User: The target is an antibiotic biosynthesis monooxygenase from Chloroflexota.

Target sequence: MPAYGCYVKFTTQPGQRDALVEHLLSAAAFIEKAAGCELYIINTSPTEPESVWVTEVWRSQEEHDASLTIEGAQAAIKQVLPLLAGSPEKIDVLPVGGKGLSLA

Starting minibinder: NLFELLLSLDELSPEELQLIIYEAIIKAYRAMGSGDREEKEKVAREFREAYDKYGDQFSPEDREFFKDLKEEYERWLNQ

The two are predicted to dock like this:
């Protein structure tokens, strides 16, 4: 199965960027236990104070999708939704290799 | 399509109700990056149909979660 990657951009309501980061870091603890996660990095923007980016690589899209339904995922989603000013933006990619990835 | 199959049933078991929630989360996430307005509108119609049909069968907590997901997705669609 091909590896799956994505870049997700969240735009928050004014003043909510740090609250979103806190919730995403808490969700990352669940992701560390999820099968197939190779990379999960939460980033803030140096120029946009309401933007948060997540960089993800998974062994498969199916494993990523399964992570959305693990214990705690519904509560995490419920905490995040009201912080958002608009739809998250997502760019899907197919990782082919590089430093930091162990793709078999 | 599991979501469509489940929608064909009049009553869902507790396990099937959980599957509706899981499938809704996955469908919302996948539609986020689609760029296809018609696909996003189809997902919104499916969420509305499922909420109307099964809303009273969910636990109060799951009903509120599904309602919130449906409404935020609709709000995003109009931006």
């Amino acid at each position: 199965m091909p590896a799956y990657g994505c870049y997700v951009k969240f735009t928050t309501q004014p003043g909510q960027r740090d609250a979103l980061v806190e919730h995403l870091l808490s969700a990352a603890a669940f992701i560390e236990k999820a099968a197939g996660c190779e990379l999960y990095i939460i980033n803030t923007s140096p120029t946009e104070p309401e933007s948060v980016w997540v960089t993800e690589v998974w062994r498969s899209q199916e494993e990523h999708d399964a992570s959305l339904t693990i214990e705690g995922a519904q509560a995490a989603i419920k905490q995040v939704l009201p912080l958002l000013a608009g739809s998250p933006e997502k760019i899907d990619v197919l990782p082919v290799g590089g430093k930091g990835l162990s793709l078999a | 399509n599991l979501f469509e199959l489940l929608l064909s049933l009049d009553e869902l078991s507790p396990e099937e109700l959980q599957l509706i929630i899981y499938e809704a989360i996955i469908k919302a996430y996948r539609a986020m990056g689609s760029g296809d307005r018609e696909e996003k509108e189809k997902v919104a119609r499916e969420f509305r149909e499922a909420y109307d049909k099964y809303g009273d069968q969910f636990s109060p907590e799951d009903r509120e979660f599904f309602k919130d997901l449906k409404e935020e997705y609709e709000r995003w669609l109009n931006q």

Expert: All structures and effects on binding here are computational predictions, not measurements.

User: What is the expected affinity change for the binder mutant Arg30Met with Gln79Trp?

Expert: A large predicted decrease, with no reliable bound pose. In the starting design, Arg30 on helix 2 forms a salt bridge with the target's Asp65, and loop residue Gln79 hydrogen-bonds to the backbone of the target's Ala85. Methionine cannot form that bridge and tryptophan is much bulkier than glutamine, so either could be responsible.

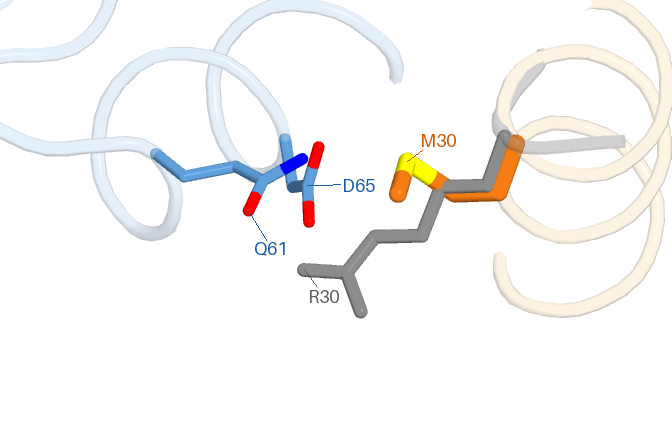
Arg30Met near the target's Gln61 and Asp65, overlaid on the earlier pose, with the old side chain gray, the new one orange and target residues blue. These views use one predicted model apiece and draw its polar contacts as dashes; some don't hold up in repeat predictions, and the text doesn't count them.

User: Summarise the binding consequence of Asp68Ser with Gln79Met.

Expert: Essentially unaltered binding is predicted, so the starting design remains the template, the best so far and the base for each new mutant. Position 68 on helix 4 only grazes the target's Leu81 either way. Met79 trades the hydrogen bond for packing on Ala85, which suggests that bond is dispensable.

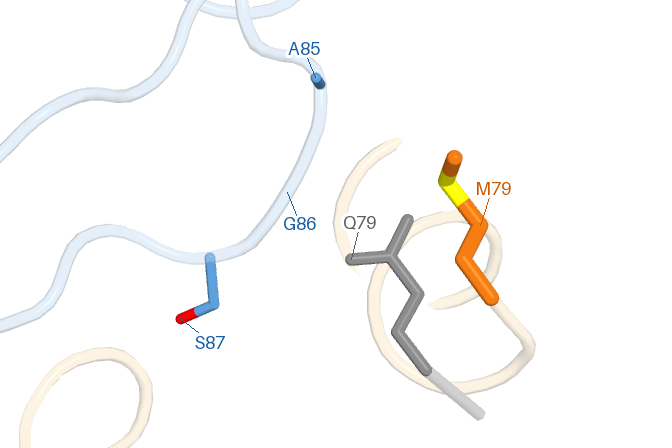
Gln79Met beside the target's Ala85, Gly86 and Ser87.

User: Is the combination of Ile25Leu, Asp68Asn and Arg75Asp bad news for binding?

Expert: Yes, predicted binding suffers badly, and no dependable pose emerges. The template's Ile25, on helix 2, packs against the target's Leu68 and Ile77, while Arg75, on helix 4, hydrogen-bonds to the target's Leu84 backbone. Leucine branches differently and aspartate cannot donate that bond, so both are plausible causes.

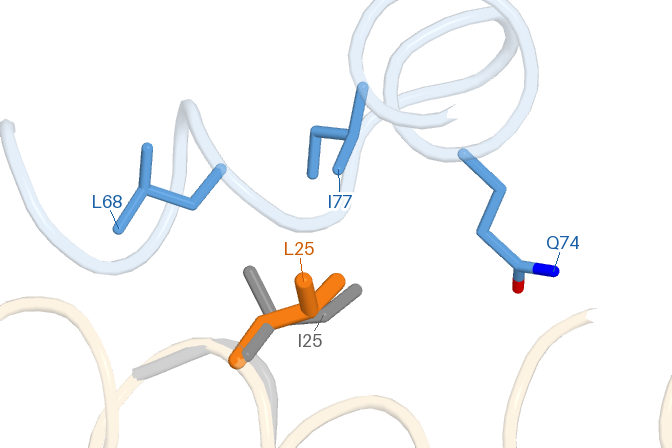
Ile25Leu overlaid on the earlier pose, near the target's Leu68, Gln74 and Ile77.

User: What affinity change is expected from Arg30Ser, Gly33Glu and Glu64Ala?

Expert: A large predicted decrease, without a credible pose. The binder gives up the side chains that form salt bridges to the target's Asp65 (Arg30) and Lys78 (Glu64). Glutamate also adds bulk where Gly33 just brushes the target's Lys90. The effects cannot be separated.

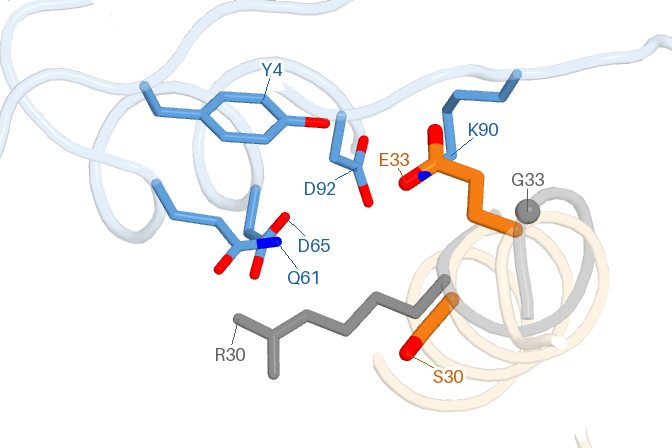
Arg30Ser and Gly33Glu overlaid on the earlier pose, near the target's Gln61, Asp65 and Lys90.

User: Sum up what Asp68Arg with Trp76Tyr does to binding.

Expert: Predicted binding is sharply reduced, and the pose is uncertain. Trp76 on helix 4 lies across the target's Leu81, Leu84, Gly86, Ser87 and Pro88, a surface tyrosine's smaller ring may cover poorly. Arg68 could also be repelled by the target's Lys78.

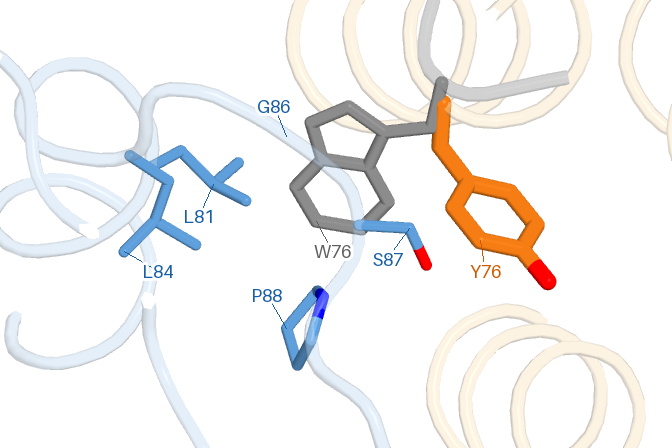
Trp76Tyr overlaid on the earlier pose, against the target's Leu81, Leu84 and Gly86 to Pro88.

User: Do Gly33Arg, Leu69His and Gln79Val spell trouble?

Expert: Yes, predicted binding falls steeply, with no trustworthy pose. Arg33 brings bulk and like charge toward the target's Lys90. His69 replaces a leucine that skims the target's Leu81, and Val79 lacks glutamine's hydrogen-bonding amide. Crowding at 33 is one possible explanation.

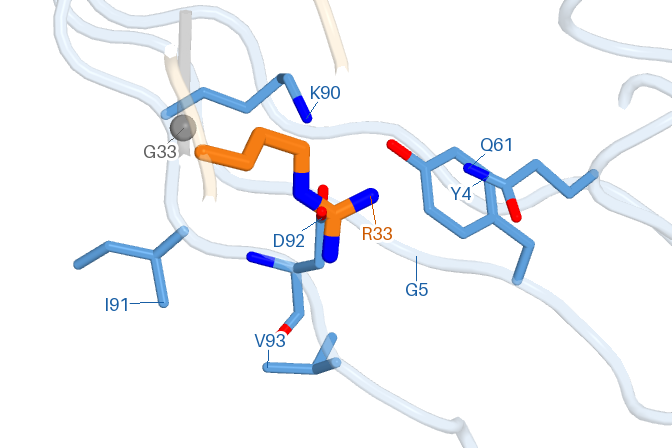
Gly33Arg overlaid on the earlier pose, near the target's Tyr4, Lys90 and Asp92.

User: How is affinity expected to change with Ile26Thr, Arg30Ala and Gln79Glu?

Expert: A large decrease is predicted, again with no settled pose. Threonine is smaller and more polar than Ile26, which packs on the target's Asp65 and Thr69, and Glu79 adds charge near the target's Ala85. Ala30 cannot pair with Asp65, a loss shared with earlier mutants that fared as poorly.

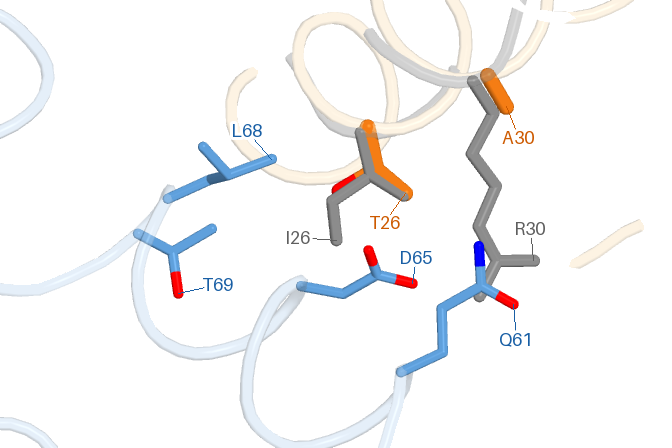
Ile26Thr and Arg30Ala overlaid on the earlier pose, near the target's Gln61, Asp65 and Thr69.

User: Summarise the consequence of Glu11Ser, Tyr22Lys and Tyr29Asp.

Expert: Enhanced binding is predicted, and this becomes the template. Tyr29 on helix 2 hydrogen-bonds to the target's His64; Asp29 gives that up for a salt bridge with the target's Lys90 and still packs on its Leu68, despite sitting near its like-charged Asp65. The binder's Asp68 also pairs with the target's Lys78. Lys22 keeps tyrosine's contact with the target's Thr69, and loop position 11 makes no steady contact. The new charge pairs may explain the gain.

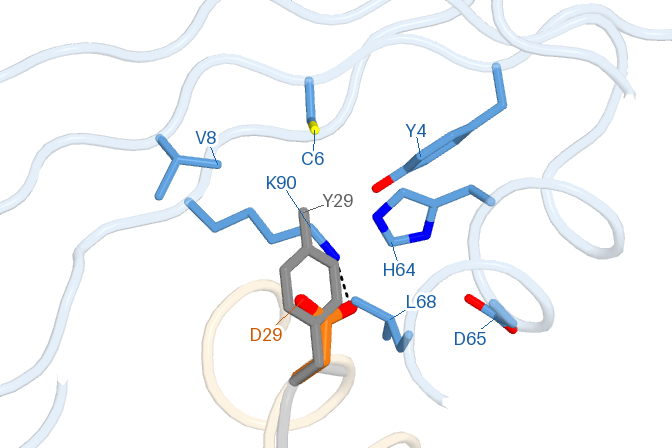
Tyr29Asp among the target's His64, Asp65, Leu68 and Lys90.

User: Is Ile25Leu with Asp68Trp bad news?

Expert: Yes, predicted binding suffers, so the template stays. Trp68 swaps the salt bridge for packing on the target's Ile77, Lys78, Leu81 and Pro82, and Leu25 still touches Ile77. However, the binder's Ile26, Asp62 and Phe65 lose contacts with the target's Thr69, Gln74 and Ile77, respectively. Either mutation may disturb how the helices sit.

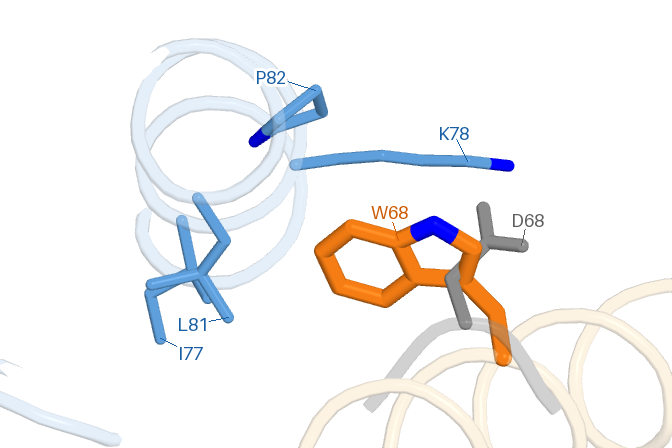
Asp68Trp against the target's Ile77, Lys78, Leu81 and Pro82.

User: What is the expected affinity change for Gly35Asn with Asp68Phe?

Expert: A predicted increase, making this the template. Phe68 covers the same target patch as tryptophan, and Arg75 gains a hydrogen bond to the target's Leu81 backbone, although the Lys78 bridge and Asp62's bond to Gln74 are lost. Loop position 35 has no steady contact, so a compact nonpolar ring on this largely hydrophobic patch is the likelier cause.

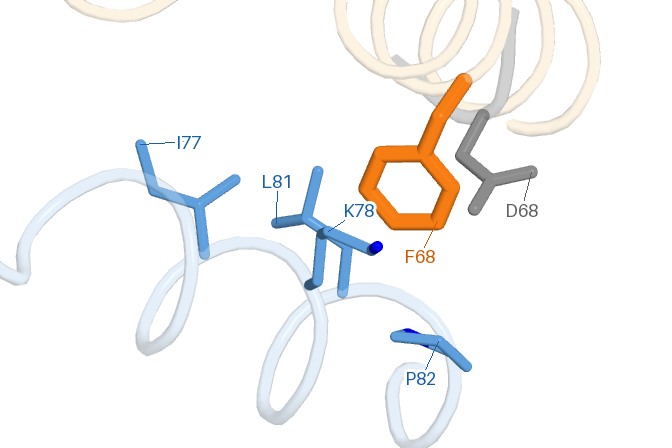
Asp68Phe against the target's Ile77, Lys78, Leu81 and Pro82.

User: Sum up the effect of Ile21Leu with Arg30Ile.

Expert: Predicted binding is greatly reduced, and the pose shifts. Ile30 only grazes the target's Gln61 and Asp65, with no salt bridge. Position 21 moves from the edge of the target's Gln74 onto its Ile70, and the binder's Ile25 leaves Ile77 for Ile70 and Ala73. Arg30 may help hold helix 2 in register.

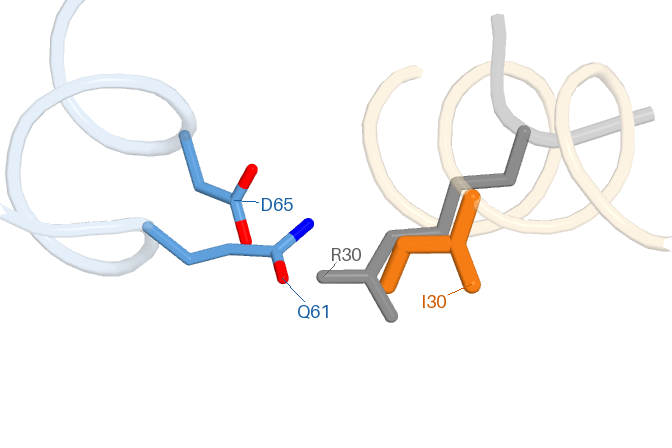
Arg30Ile near the target's Gln61 and Asp65.

User: Does binding suffer with Phe65Tyr and Phe68Tyr?

Expert: Yes, severely, by prediction. On helix 4, Tyr65 keeps the target's Ile77 and Lys78 but loses Gln74, while Tyr68 retains only Leu81 from its former patch. An added hydroxyl may be hard to accommodate there, though either ring could be responsible.

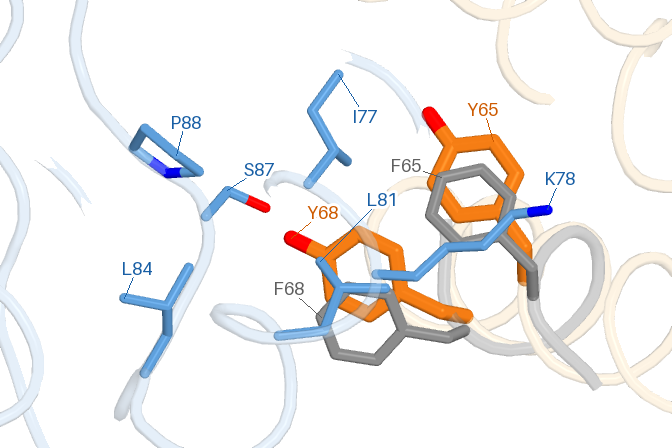
Phe68Tyr and Phe65Tyr near the target's Ile77, Lys78 and Leu81, with the old binder overlaid on the new pose.

User: What should Ile21Ala, Lys22Leu and Ile26Val do to affinity?

Expert: A large decrease is predicted. Ala21 loses its faint contact, Leu22 reaches the target's Gln74 as well as Thr69, and Val26 still packs on the target's Asp65. Over on helix 4, Phe68 comes off the target's Ile77 and Lys78. That may matter, but the local contacts do not identify a cause.

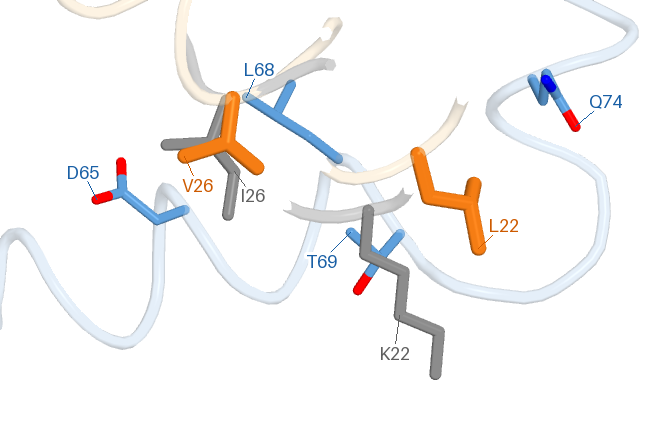
Ile26Val and Lys22Leu near the target's Asp65, Thr69 and Gln74.

User: Summarise the consequence of Asp29Tyr, Met32Phe and Phe68Glu.

Expert: Reduced binding is predicted. Tyr29 recovers the hydrogen bond to the target's His64 but forfeits the Lys90 salt bridge. Phe32 touches Lys90 as well as methionine's partner, Pro88. Glu68 pairs with the target's Lys78 at the cost of the ring's packing. Those gains apparently fail to offset the losses.

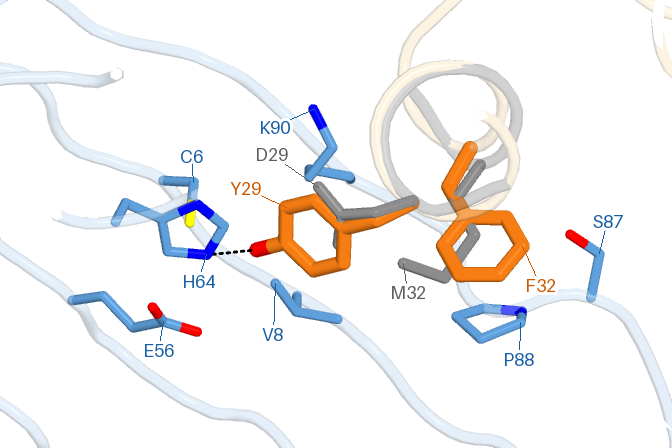
Asp29Tyr and Met32Phe near the target's His64, Pro88 and Lys90.

User: Is Met32Trp with Glu72Thr bad news?

Expert: No, good news: predicted binding rises, and this becomes the template. On helix 2, Trp32 extends methionine's contact with the target's Pro88 to Leu81 and Ser87. Thr72 on helix 4 packs on Leu81 as glutamate does, without the charge. Better nonpolar coverage may explain the gain, which comes even though Arg75 loses its hydrogen bonds to the target's backbone.

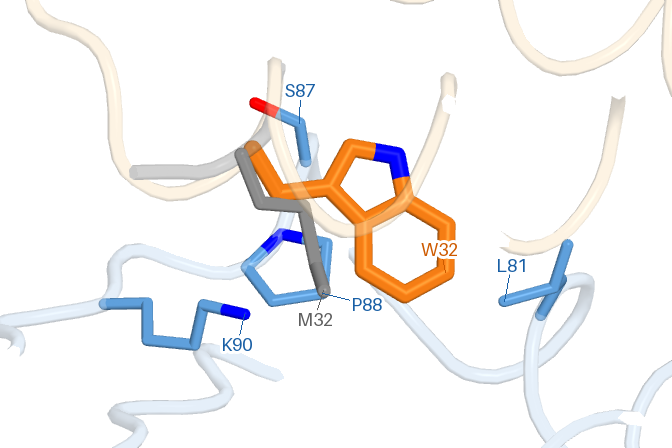
Met32Trp beside the target's Leu81, Ser87 and Pro88.

User: What affinity change is expected from Ile25Leu with Thr72Asn?

Expert: A large predicted decrease. Leu25 keeps the target's Leu68 and Ile77 but loses Thr69, and the binder's Ile26 and Asp29 also shed packing. Asn72 still touches the target's Leu81. Each mutant carrying Ile25Leu fares worse, hinting that isoleucine's shape matters, though it never changes alone.

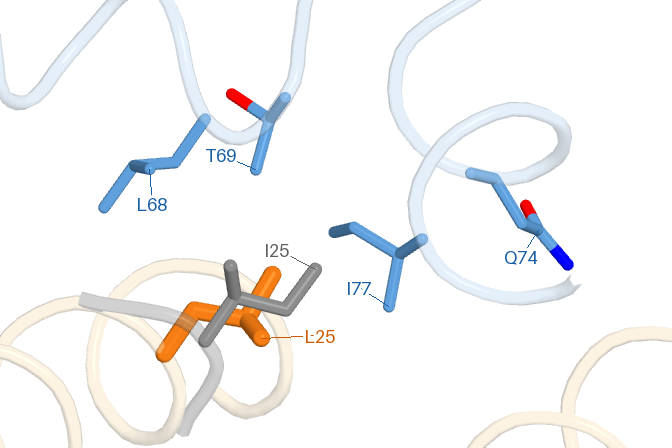
Ile25Leu among the target's Leu68, Thr69, Gln74 and Ile77.

User: Sum up the effect of Ile21Arg with Asp29Val.

Expert: Much weaker binding is predicted. Arg21 gains a hydrogen bond to the target's Gln74, but Val29 keeps only the packing on its Leu68, dropping the Lys90 salt bridge. The binder's Ile25 also leaves Ile77, and Trp32 picks up the target's Val8, Phe10 and Lys90. The lost charge pair may outweigh these new contacts.

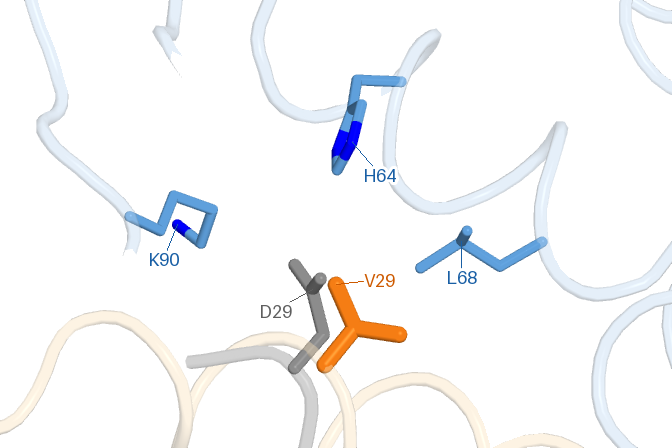
Asp29Val near the target's His64, Leu68 and Lys90.

User: Do Asp29Arg, Gly33Val and Phe65Met hurt binding?

Expert: Yes, predicted binding drops heavily, leaving no reliable pose. Arg29 reverses the charge facing the target's Lys90, Val33 adds bulk beside it, and Met65 removes the ring resting on the target's Gln74, Ile77 and Lys78. Any of these could contribute.

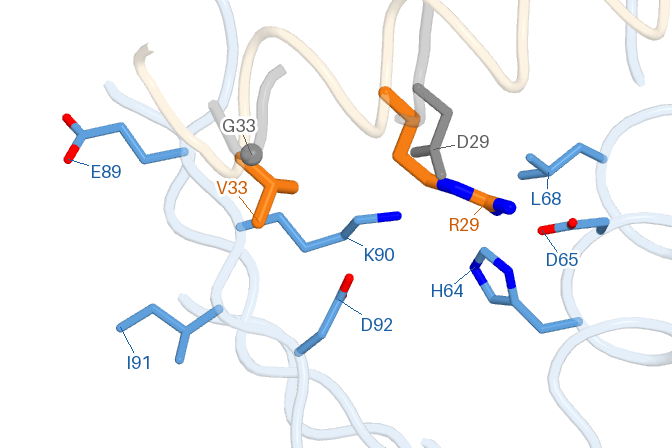
Asp29Arg and Gly33Val overlaid on the earlier pose, near the target's Asp65, Leu68 and Lys90.

User: What is the expected affinity change for Asp10Pro, Ile26Val and Val43Thr?

Expert: A predicted increase, so these mutations are kept. Val26 stays on the target's Asp65 but loses Thr69. Neither loop position 10 nor position 43 on helix 3 makes steady contact. The contacts do not explain the gain, and Ile26Val also appears in an earlier, much poorer mutant.

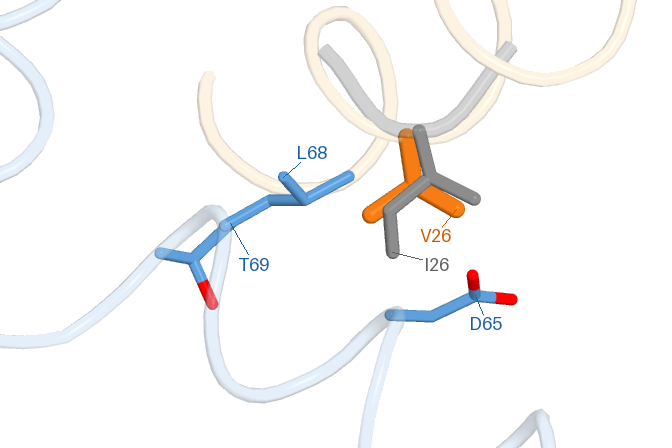
Ile26Val near the target's Asp65, Leu68 and Thr69.

User: Which design is best overall, and what does this target want?

Expert: That last mutant, which has a confidently modelled interface and is predicted to bind far better than the start.

Final binder: NLFELLLSLPSLSPEELQLIIKEAIVKADRAWGSNDREEKEKTAREFREAYDKYGDQFSPEDREFFKFLKETYERWLNQ

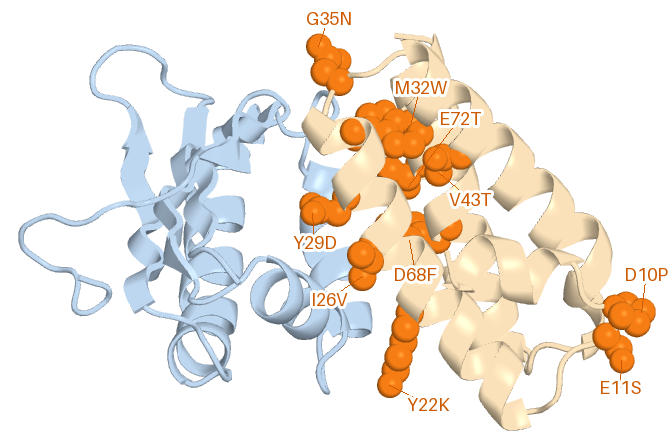
The final complex, with the target pale blue, the binder pale orange and side chains that differ from the start as orange spheres.

The predictions favor nonpolar packing supported by well-placed charges. On the binder's helix 2, they favor isoleucine at 25 against the target's Leu68, Thr69 and Ile77, aspartate at 29 for its Lys90, arginine at 30 for its Asp65, and tryptophan at 32 by the loop around Ser87. Lys22 and Val26 add packing on the target's Thr69 and Asp65.

On helix 4, they favor phenylalanines at 65 and 68 over the target's Ile77 and Lys78, with Phe68 reaching Leu81 and Pro82. A small threonine at 72 rests on Leu81, and tryptophan at 76 covers that residue and the loop from Leu84 to Pro88.

They argue against replacing the binder's Arg30, Asp29 or Ile21, enlarging Gly33, putting leucine at 25, or swapping the helix 4 aromatics for tyrosine. Because mutations always come in groups, each of these preferences is an inference.